A nanobody against a Micromonosporaceae alanine acetyltransferase

The surface this nanobody covers on the Micromonosporaceae alanine acetyltransferase runs from a strand near the enzyme's N-terminus across a neighboring helix, and mixes greasy side chains with charged ones. All structures and outcomes here are computed, not measured.

Target sequence: MNSAEVDIPDVRLRPVSAADFWLLELQADDPEAGGQFNWSGYRDIAATRRRFEESRLIEPDRGQLIVQVGGAVGGTVQWGRHAYGVPHWSCWNIGIGLLAPYRGRGVGTIAQRMLTAYLFDTTAMERVEAYTDVENVAEQRALEKAGFTREGRIRSAQFREGRWRDLYLYSLIRDEFKAATLP

Starting nanobody: QVQLQESGGGLVQAGGSLRLSCAASGNIDNIFVMGWYRQAPGKERELVAGIYLTGGTNYADSVKGRFTISRDNAKNTVYLQMNSLKPEDTAVYYCAVSKYVLIRRVSEVDYWGQGTQVTVSS

In silico complex, binder last:
């Protein structure tokens, strides 16, 4: 524990730049780029590039940021609006995709907490939520360490690698976050 | 590479108002968030307010309802309207900018202004 504080990774979040697009291409084209649980199929990178040129991938209903670790590009975080019924009953759903060298080092906890801080700082949303595979113990721990509460199991919610997978739903409420500290 | 020019500080009576401004110039294409910190004598530098390129704002609890941050993206200038000033608001106010999406902590700031003194008399 005490040695981990000396080795706490220097994690920053920043907008995507043109120089980062190799990572977005890698994540779109390589099933292993985000790890065992993050492949959901090939994506249309041309559409992503158009959105980048228009908005730098920060839009009213969704966005994506670079996870920088010690000055290096380590992965991405993203968010999208999720509505419970009518549009004004919305929350943010977040995700993370780290490159292999940056997994298992506490980066995911810090990055997701920073993204949550950013979303609460810049929007009026009350709730941030995340889904993760019930077998993805590493992400479950990262979310719990970031202050998220497990709310339940969503059965057969994600199709990945030829099978329907169960997810755990996690959430963090604005007032809970305001009491917490950032790293 | 980025130069920050603050203005608008000075001496004001308690209950009064001041407006600070900070213009950014140089290699400003990567600036995402602009804001203000302050440092009273003998105290650590603390965040006062931040404003994001996307329009969102963040305020320290001690200034909510009294201070308003705003931004003119065409001029790359941030403003801090300070109303209902109190003696405890006396400090050097520093413009701060960053390419990162948070400026909650001093270590997250990329560039600082030289500071402008605000003094609130009883």
């Amino acid at each position: 524990m005490n040695s981990a504080e000396v080795d706490i990774p220097d994690v920053r979040l920043r907008p995507v730049s043109a120089a980062d697009f190799w990572l977005l291409e890698l994540q779109a084209d390589d099933p292993e780029a985000g790890g065992q649980f993050n492949w959901s199929g090939y994506r249309d990178i041309a559409a992503t590039r158009r959105r980048f040129e228009e908005s730098r991938l920060i839009e009213p209903d969704r966005g994506q940021l670079i996870v920088q670790v010690g000055g290096a590009v380590g992965g991405t975080v993203q968010w999208g609006r999720h509505a419970y019924g009518v549009p004004h009953w919305s929350c943010w759903n977040i995700g993370i995709g780290l490159l292999a060298p940056y997994r298992g080092r506490g980066v995911g906890t810090i990055a997701q907490r920073m993204l949550t801080a950013y979303l609460f700082d810049t929007t009026a949303m009350e709730r941030v939520e995340a889904y993760t595979d019930v077998e993805n113990v590493a992400e479950q721990r990262a979310l719990e360490k970031a202050g998220f509460t497990r709310e339940g199991r969503i059965r057969s919610a994600q199709f990945r690698e030829g099978r329907w997978r169960d997810l755990y739903l996690y959430s963090l409420i604005r007032d809970e976050f305001k009491a917490a500290t950032l790293p | 590479q980025v130069q920050l020019q603050e203005s608008g500080g000075g001496l004001v009576q308690a209950g009064g108002s001041l407006r600070l401004s900070c213009a950014a110039s140089g290699n400003i294409d990567n600036i995402f968030v602009m804001g203000w910190y302050r440092q009273a004598p003998g105290k650590e530098r603390e965040l006062v307010a931040g404003i994001y390129l996307t329009g969102g704002t963040n305020y320290a609890d001690s200034v909510k309802g009294r201070f308003t941050i705003s931004r003119d993206n065409a001029k790359n200038t941030v403003y801090l309207q300070m109303n209902s000033l109190k003696p405890e608001d006396t400090a050097v106010y520093y413009c701060a900018v960053s390419k990162y999406v948070l400026i909650r902590r001093v270590s997250e700031v990329d560039y600082w202004g030289q500071g402008t003194q605000v003094t609130v008399s009883s």

Numbering is sequential along each chain, not by an antibody scheme. Each variant mutates the best nanobody so far, the incumbent, and is compared with it.

The first variant is F32S/Y52N. The binder's Phe32, in CDR1, rests on the target's Pro15, Ile58 and Tyr118, while Tyr52, in CDR2, lies against target Tyr118 and Thr122. With these mutations, affinity will probably fall sharply. No reliable pose emerges, perhaps because small polar side chains cannot cover what the rings did.

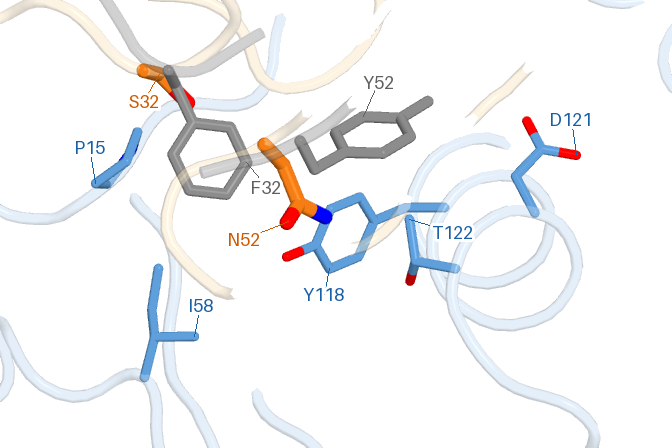
F32S/Y52N near Pro15, Ile58, Tyr118 and Thr122, with old side chains gray, new ones orange and target residues blue. Only one of the repeated predictions is pictured each time, with dashes for its possible hydrogen bonds; some don't hold up in repeat predictions, and the text doesn't count them.

F32I/Y52H replaces the same rings flanking the target's Tyr118. As a result, predicted affinity drops steeply. The binder has no dependable placement, so keeping one position greasy and the other aromatic seems insufficient.

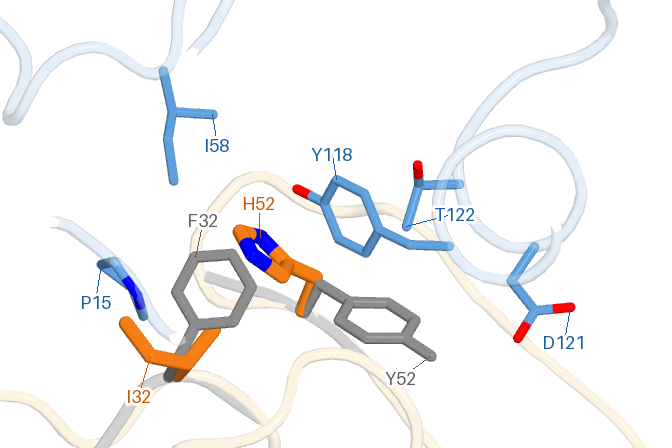
F32I/Y52H laid onto the incumbent's pose, near target Pro15, Ile58, Tyr118 and Thr122.

In N30D/N58K, the binder's Asn30 has no lasting target contact, while its Asn58, in CDR2, leans on target Asp121. The resulting nanobody is predicted to bind more tightly and becomes the incumbent. Asp30 makes no steady contact either, but Lys58 adds a salt bridge to Asp121. That charge pairing is the likely reason, though neither mutation is tested alone.

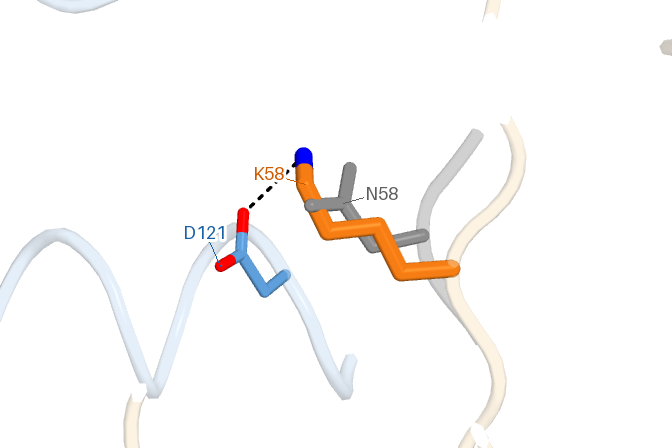
N58K beside target Asp121.

K99L/E108W changes CDR3, where Lys99 grazes the target's Arg14 and Pro15, and Glu108 grazes its Arg12. Where these mutations are made, modelled affinity plunges. No trustworthy pose results. Such light contacts hardly explain this; the charged residues may help shape the loop.

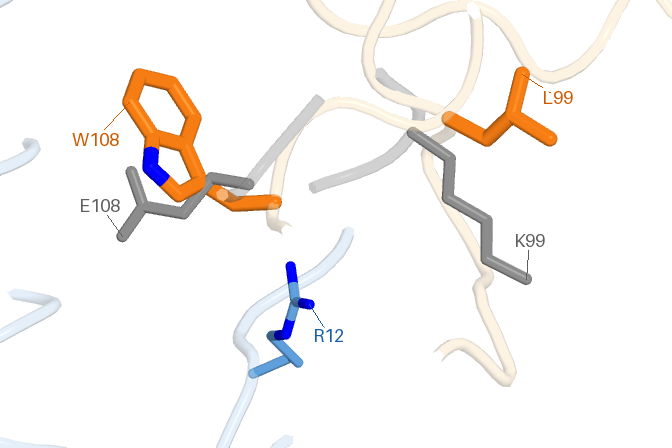
K99L/E108W laid onto the incumbent's pose, near target Arg12.

F32H/Y52R swaps the binder rings resting on target Pro15 and Ile58, and on Tyr118 and Thr122. Following this change, predicted binding is greatly reduced. The complex is uncertain, possibly because histidine and charged arginine are too polar for this patch.

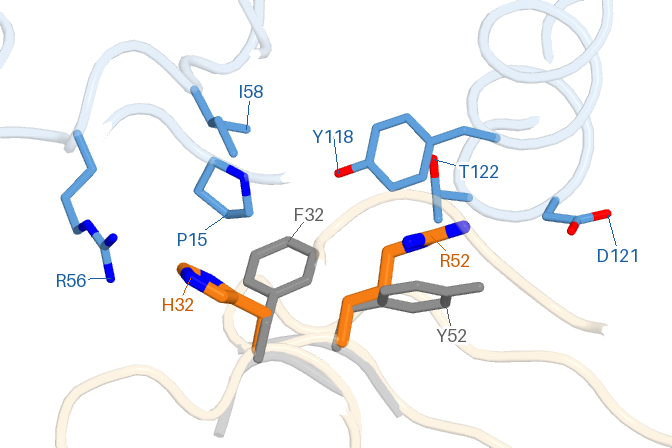
F32H/Y52R laid onto the incumbent's pose, near target Pro15, Ile58, Tyr118 and Thr122.

F32W/T57D enlarges the ring over the target's Pro15 and Ile58 and replaces Thr57, which brushes target Asp121. In this case, affinity will probably decrease. Trp32 keeps the ring's contacts, Asp57 still brushes Asp121, and binder Tyr52 even gains a hydrogen bond to it. The contacts don't explain the loss, though repulsion between the aspartates might.

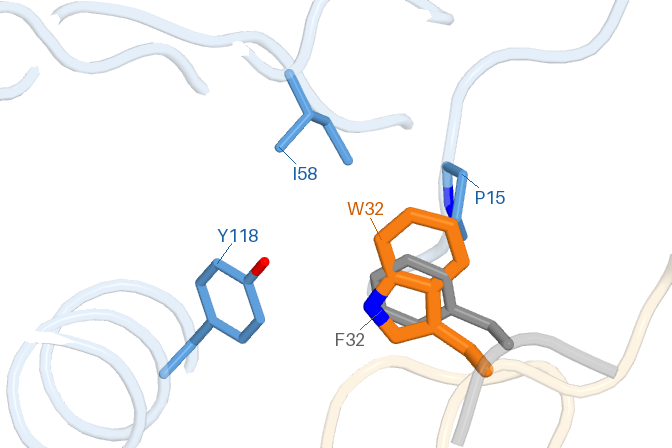
F32W with target Pro15, Ile58 and Tyr118.

Y52H/V101K alters the tyrosine on target Tyr118 and Thr122, along with CDR3's Val101. This valine forms a backbone-to-backbone hydrogen bond with the target's Leu13 and nestles among Leu13, Arg14, Leu65 and Tyr118. As a result of the pair, computed affinity falls heavily. No firm pose is found. Burying lysine there should be costly, but Y52H may share the blame.

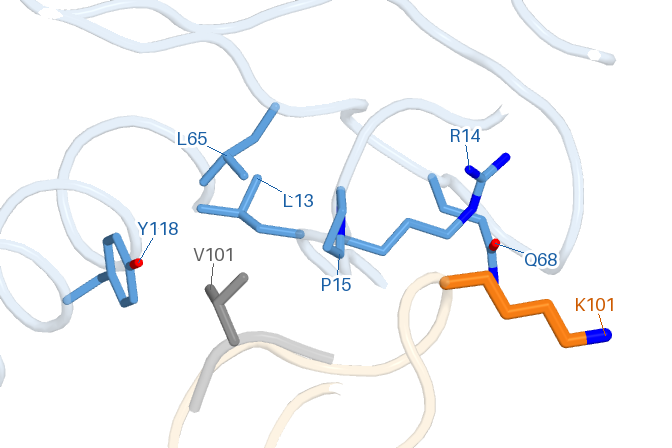
V101K laid onto the incumbent's pose, among target Leu13, Arg14, Leu65 and Tyr118.

K99G/V101M revisits that enclosed valine and the lysine skimming target Arg14 and Pro15. This variant is predicted to be a far looser binder than the incumbent. Its placement is unresolved. Methionine may be too long for the hollow, or glycine may slacken the loop.

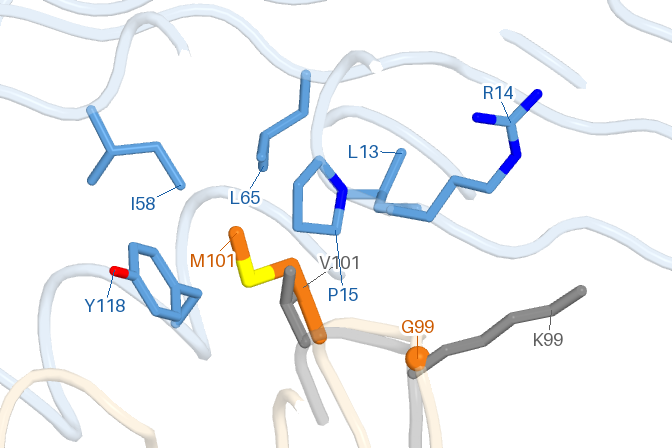
K99G/V101M near target Leu13, Arg14, Pro15, Leu65 and Tyr118.

F32I/K58E changes the ring on the target's Pro15 and Ile58 and the lysine paired with its Asp121. Here, expected affinity slides a long way. There is no convincing pose. Glutamate would turn attraction into repulsion, although losing the ring may matter too.

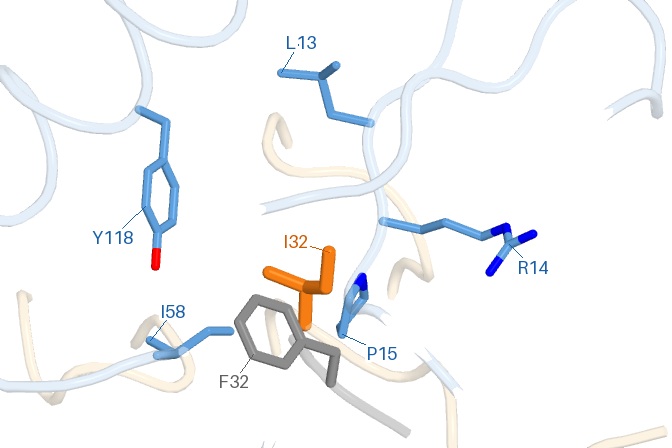
F32I near target Pro15, Ile58 and Tyr118.

T54A/T57N edits CDR2, where Thr54 touches target Ile58 and Thr57 just reaches target Asp121. Following these mutations, predicted binding is enhanced, and this becomes the incumbent. Ala54 and Asn57 keep those contacts, and binder Glu108 gains a backbone hydrogen bond with target Arg12. Alanine may suit the greasy isoleucine better, but the credit cannot be divided.

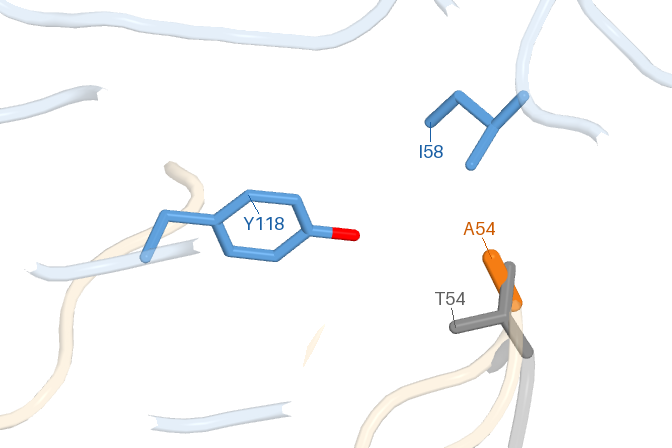
T54A near target Ile58 and Tyr118.

K58S/Y100N replaces the lysine bridging to target Asp121 and CDR3's Tyr100, which lies across the target's Arg12, Leu13, Arg14 and Gln68, hydrogen bonding to the glutamine. With this pair, affinity will probably drop sharply. Ser58 touches Asp121 without a salt bridge. Asn100 touches Arg12 and bonds to Leu13's backbone, but leaves Arg14 and Gln68. At Arg12, binder Asp110 gains a salt bridge and Glu108 loses its bond. The new links apparently cannot repay the lost ring and charge.

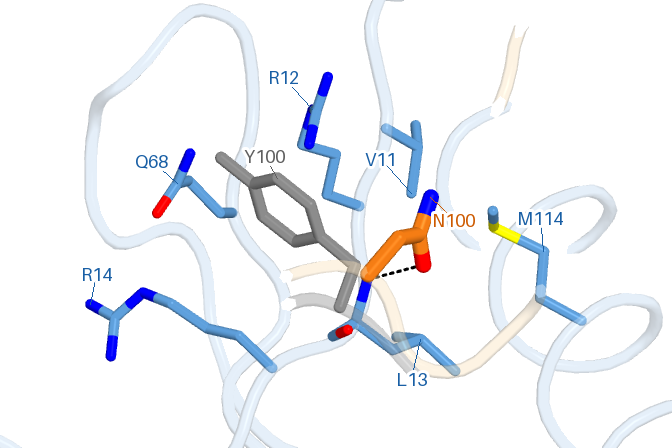
Y100N with target Arg12, Leu13, Arg14 and Gln68.

Y100H/R104Y changes the same strand-covering tyrosine and Arg104, which touches target Ala117 and forms a salt bridge with Asp121. As a result, modelled affinity decreases greatly. His100 contacts Arg12 and Arg14 but loses Leu13 and Gln68. Tyr104 reaches target Ala179 and Leu182, but offers Asp121 a hydrogen bond in place of a charge. Binder Phe32 and Ala54 also leave target Ile58, so the loss may be spread across the interface.

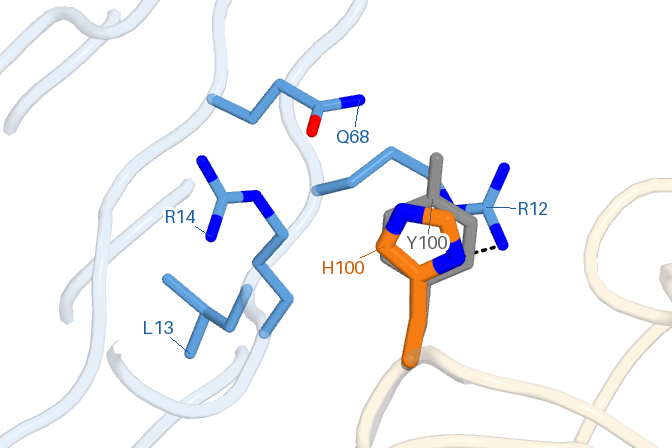
Y100H with target Arg12, Leu13, Arg14 and Gln68.

F32G/Y52E returns to the binder's rings on either side of target Tyr118. The resulting nanobody is predicted to bind much more loosely. No credible pose appears. Glycine presumably leaves a gap, while glutamate brings negative charge near the target's Asp121.

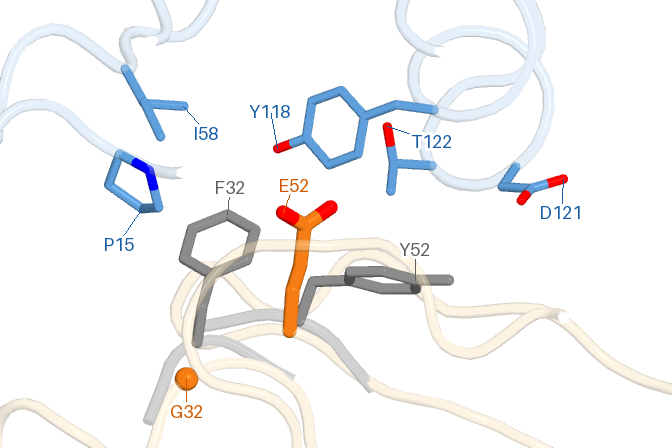
F32G/Y52E laid onto the incumbent's pose, near target Pro15, Ile58, Tyr118, Asp121 and Thr122.

N57T/Y100P restores threonine at the edge of target Asp121 and replaces the tyrosine spanning target Arg12 to Arg14. Where this is done, predicted affinity tumbles. The binder finds no settled position. Earlier incumbents tolerate Thr57, so proline is the likelier cause, removing the ring and constraining the backbone next to Val101.

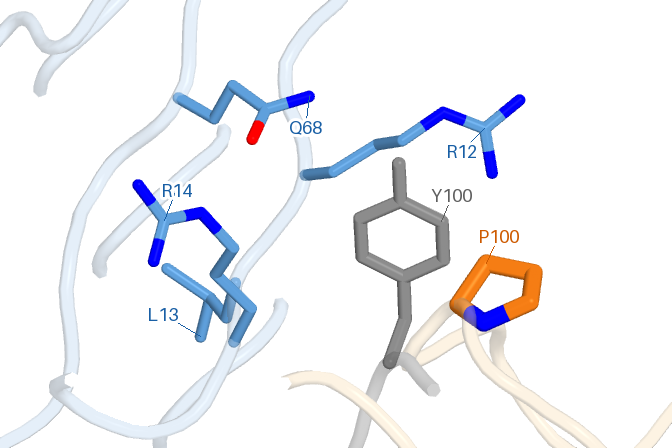
Y100P near target Arg12, Leu13, Arg14 and Gln68.

S98G/S107T changes CDR3 serines that only skim the target's Arg12. Following this, computed binding is reduced. Neither replacement keeps steady contact, the pose shifts, and the binder loses Val101's contact with Arg14 and Glu108's bond to Arg12. The serines may help position the loop.

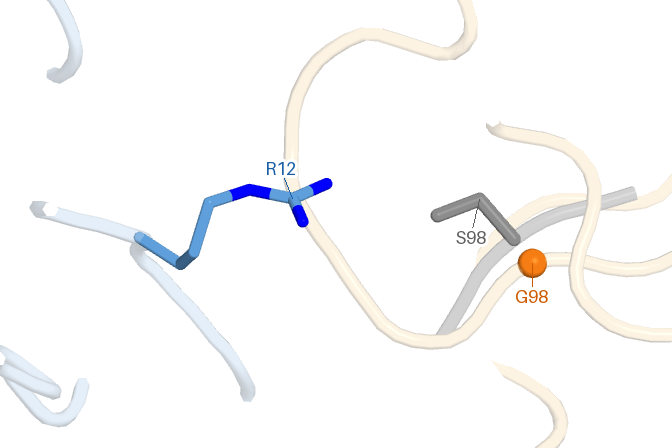
S98G near target Arg12.

N57R/L102Y replaces the asparagine near target Asp121 and CDR3's Leu102, which sits against the target helix at Met114, Ala117 and Tyr118. With these changes, affinity will probably decline steeply. The pose is indeterminate. Tyrosine may crowd the helix, though arginine's part is unknown.

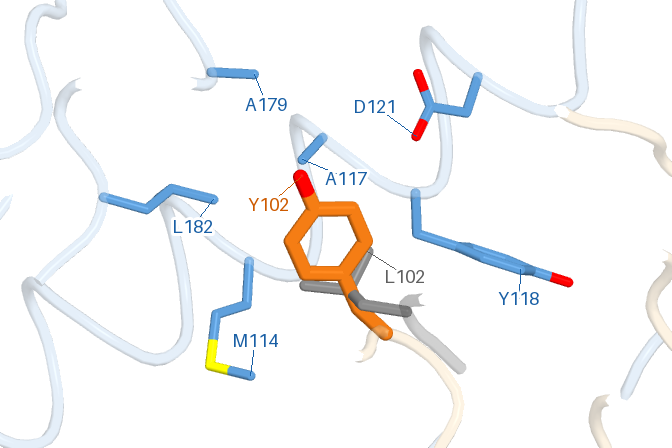
L102Y near target Met114, Ala117, Tyr118 and Asp121.

F32L/L102W mutates that helix-facing leucine and the ring over target Pro15, Ile58 and Tyr118. As a result, predicted affinity falls far. No pose can be trusted. Tryptophan, like tyrosine, may be too bulky at 102, and leucine may not substitute for the flat ring at 32.

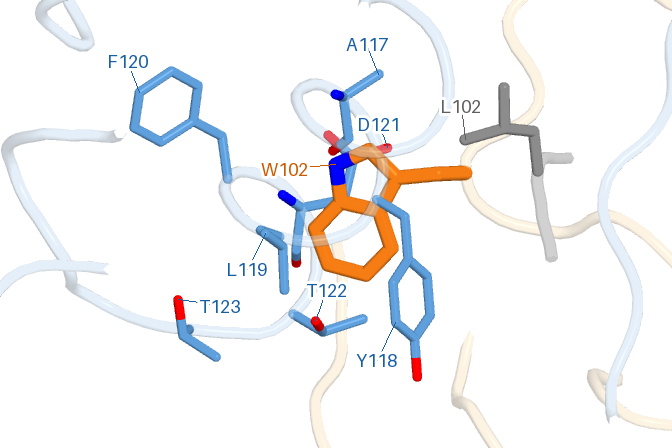
F32L/L102W laid onto the incumbent's pose, showing L102W near target Ala117, Tyr118 and Asp121.

The best design overall carries N30D/T54A/T57N/N58K. It is predicted to bind far better than the start, with a confidently modelled interface that also pairs framework Asp61 with the target's Lys178.

Final nanobody: QVQLQESGGGLVQAGGSLRLSCAASGNIDDIFVMGWYRQAPGKERELVAGIYLAGGNKYADSVKGRFTISRDNAKNTVYLQMNSLKPEDTAVYYCAVSKYVLIRRVSEVDYWGQGTQVTVSS

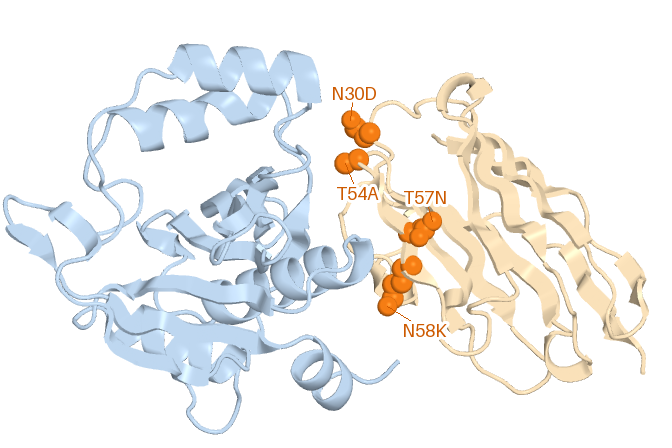
The final complex, target pale blue and binder pale orange, with side chains that differ from the start as orange spheres.

Because mutations come in pairs, the lessons for single positions are inferences. The predictions favor surrounding the target's Tyr118 with the binder's original hydrophobic residues: phenylalanine at 32, tyrosine at 52, compact valine at 101 and leucine at 102. They also favor tyrosine at 100, covering the target strand and bonding to Gln68, and positive charge at 58 and 104 to meet target Asp121. Alanine at 54 and asparagine at 57 do well together.

They argue against small or polar replacements for the rings, large aromatics at 102, longer side chains at 101 and acids near target Asp121. They also favor leaving binder Ser98, Lys99, Ser107 and Glu108 alone, since these may hold CDR3 in shape despite their light contact with the target.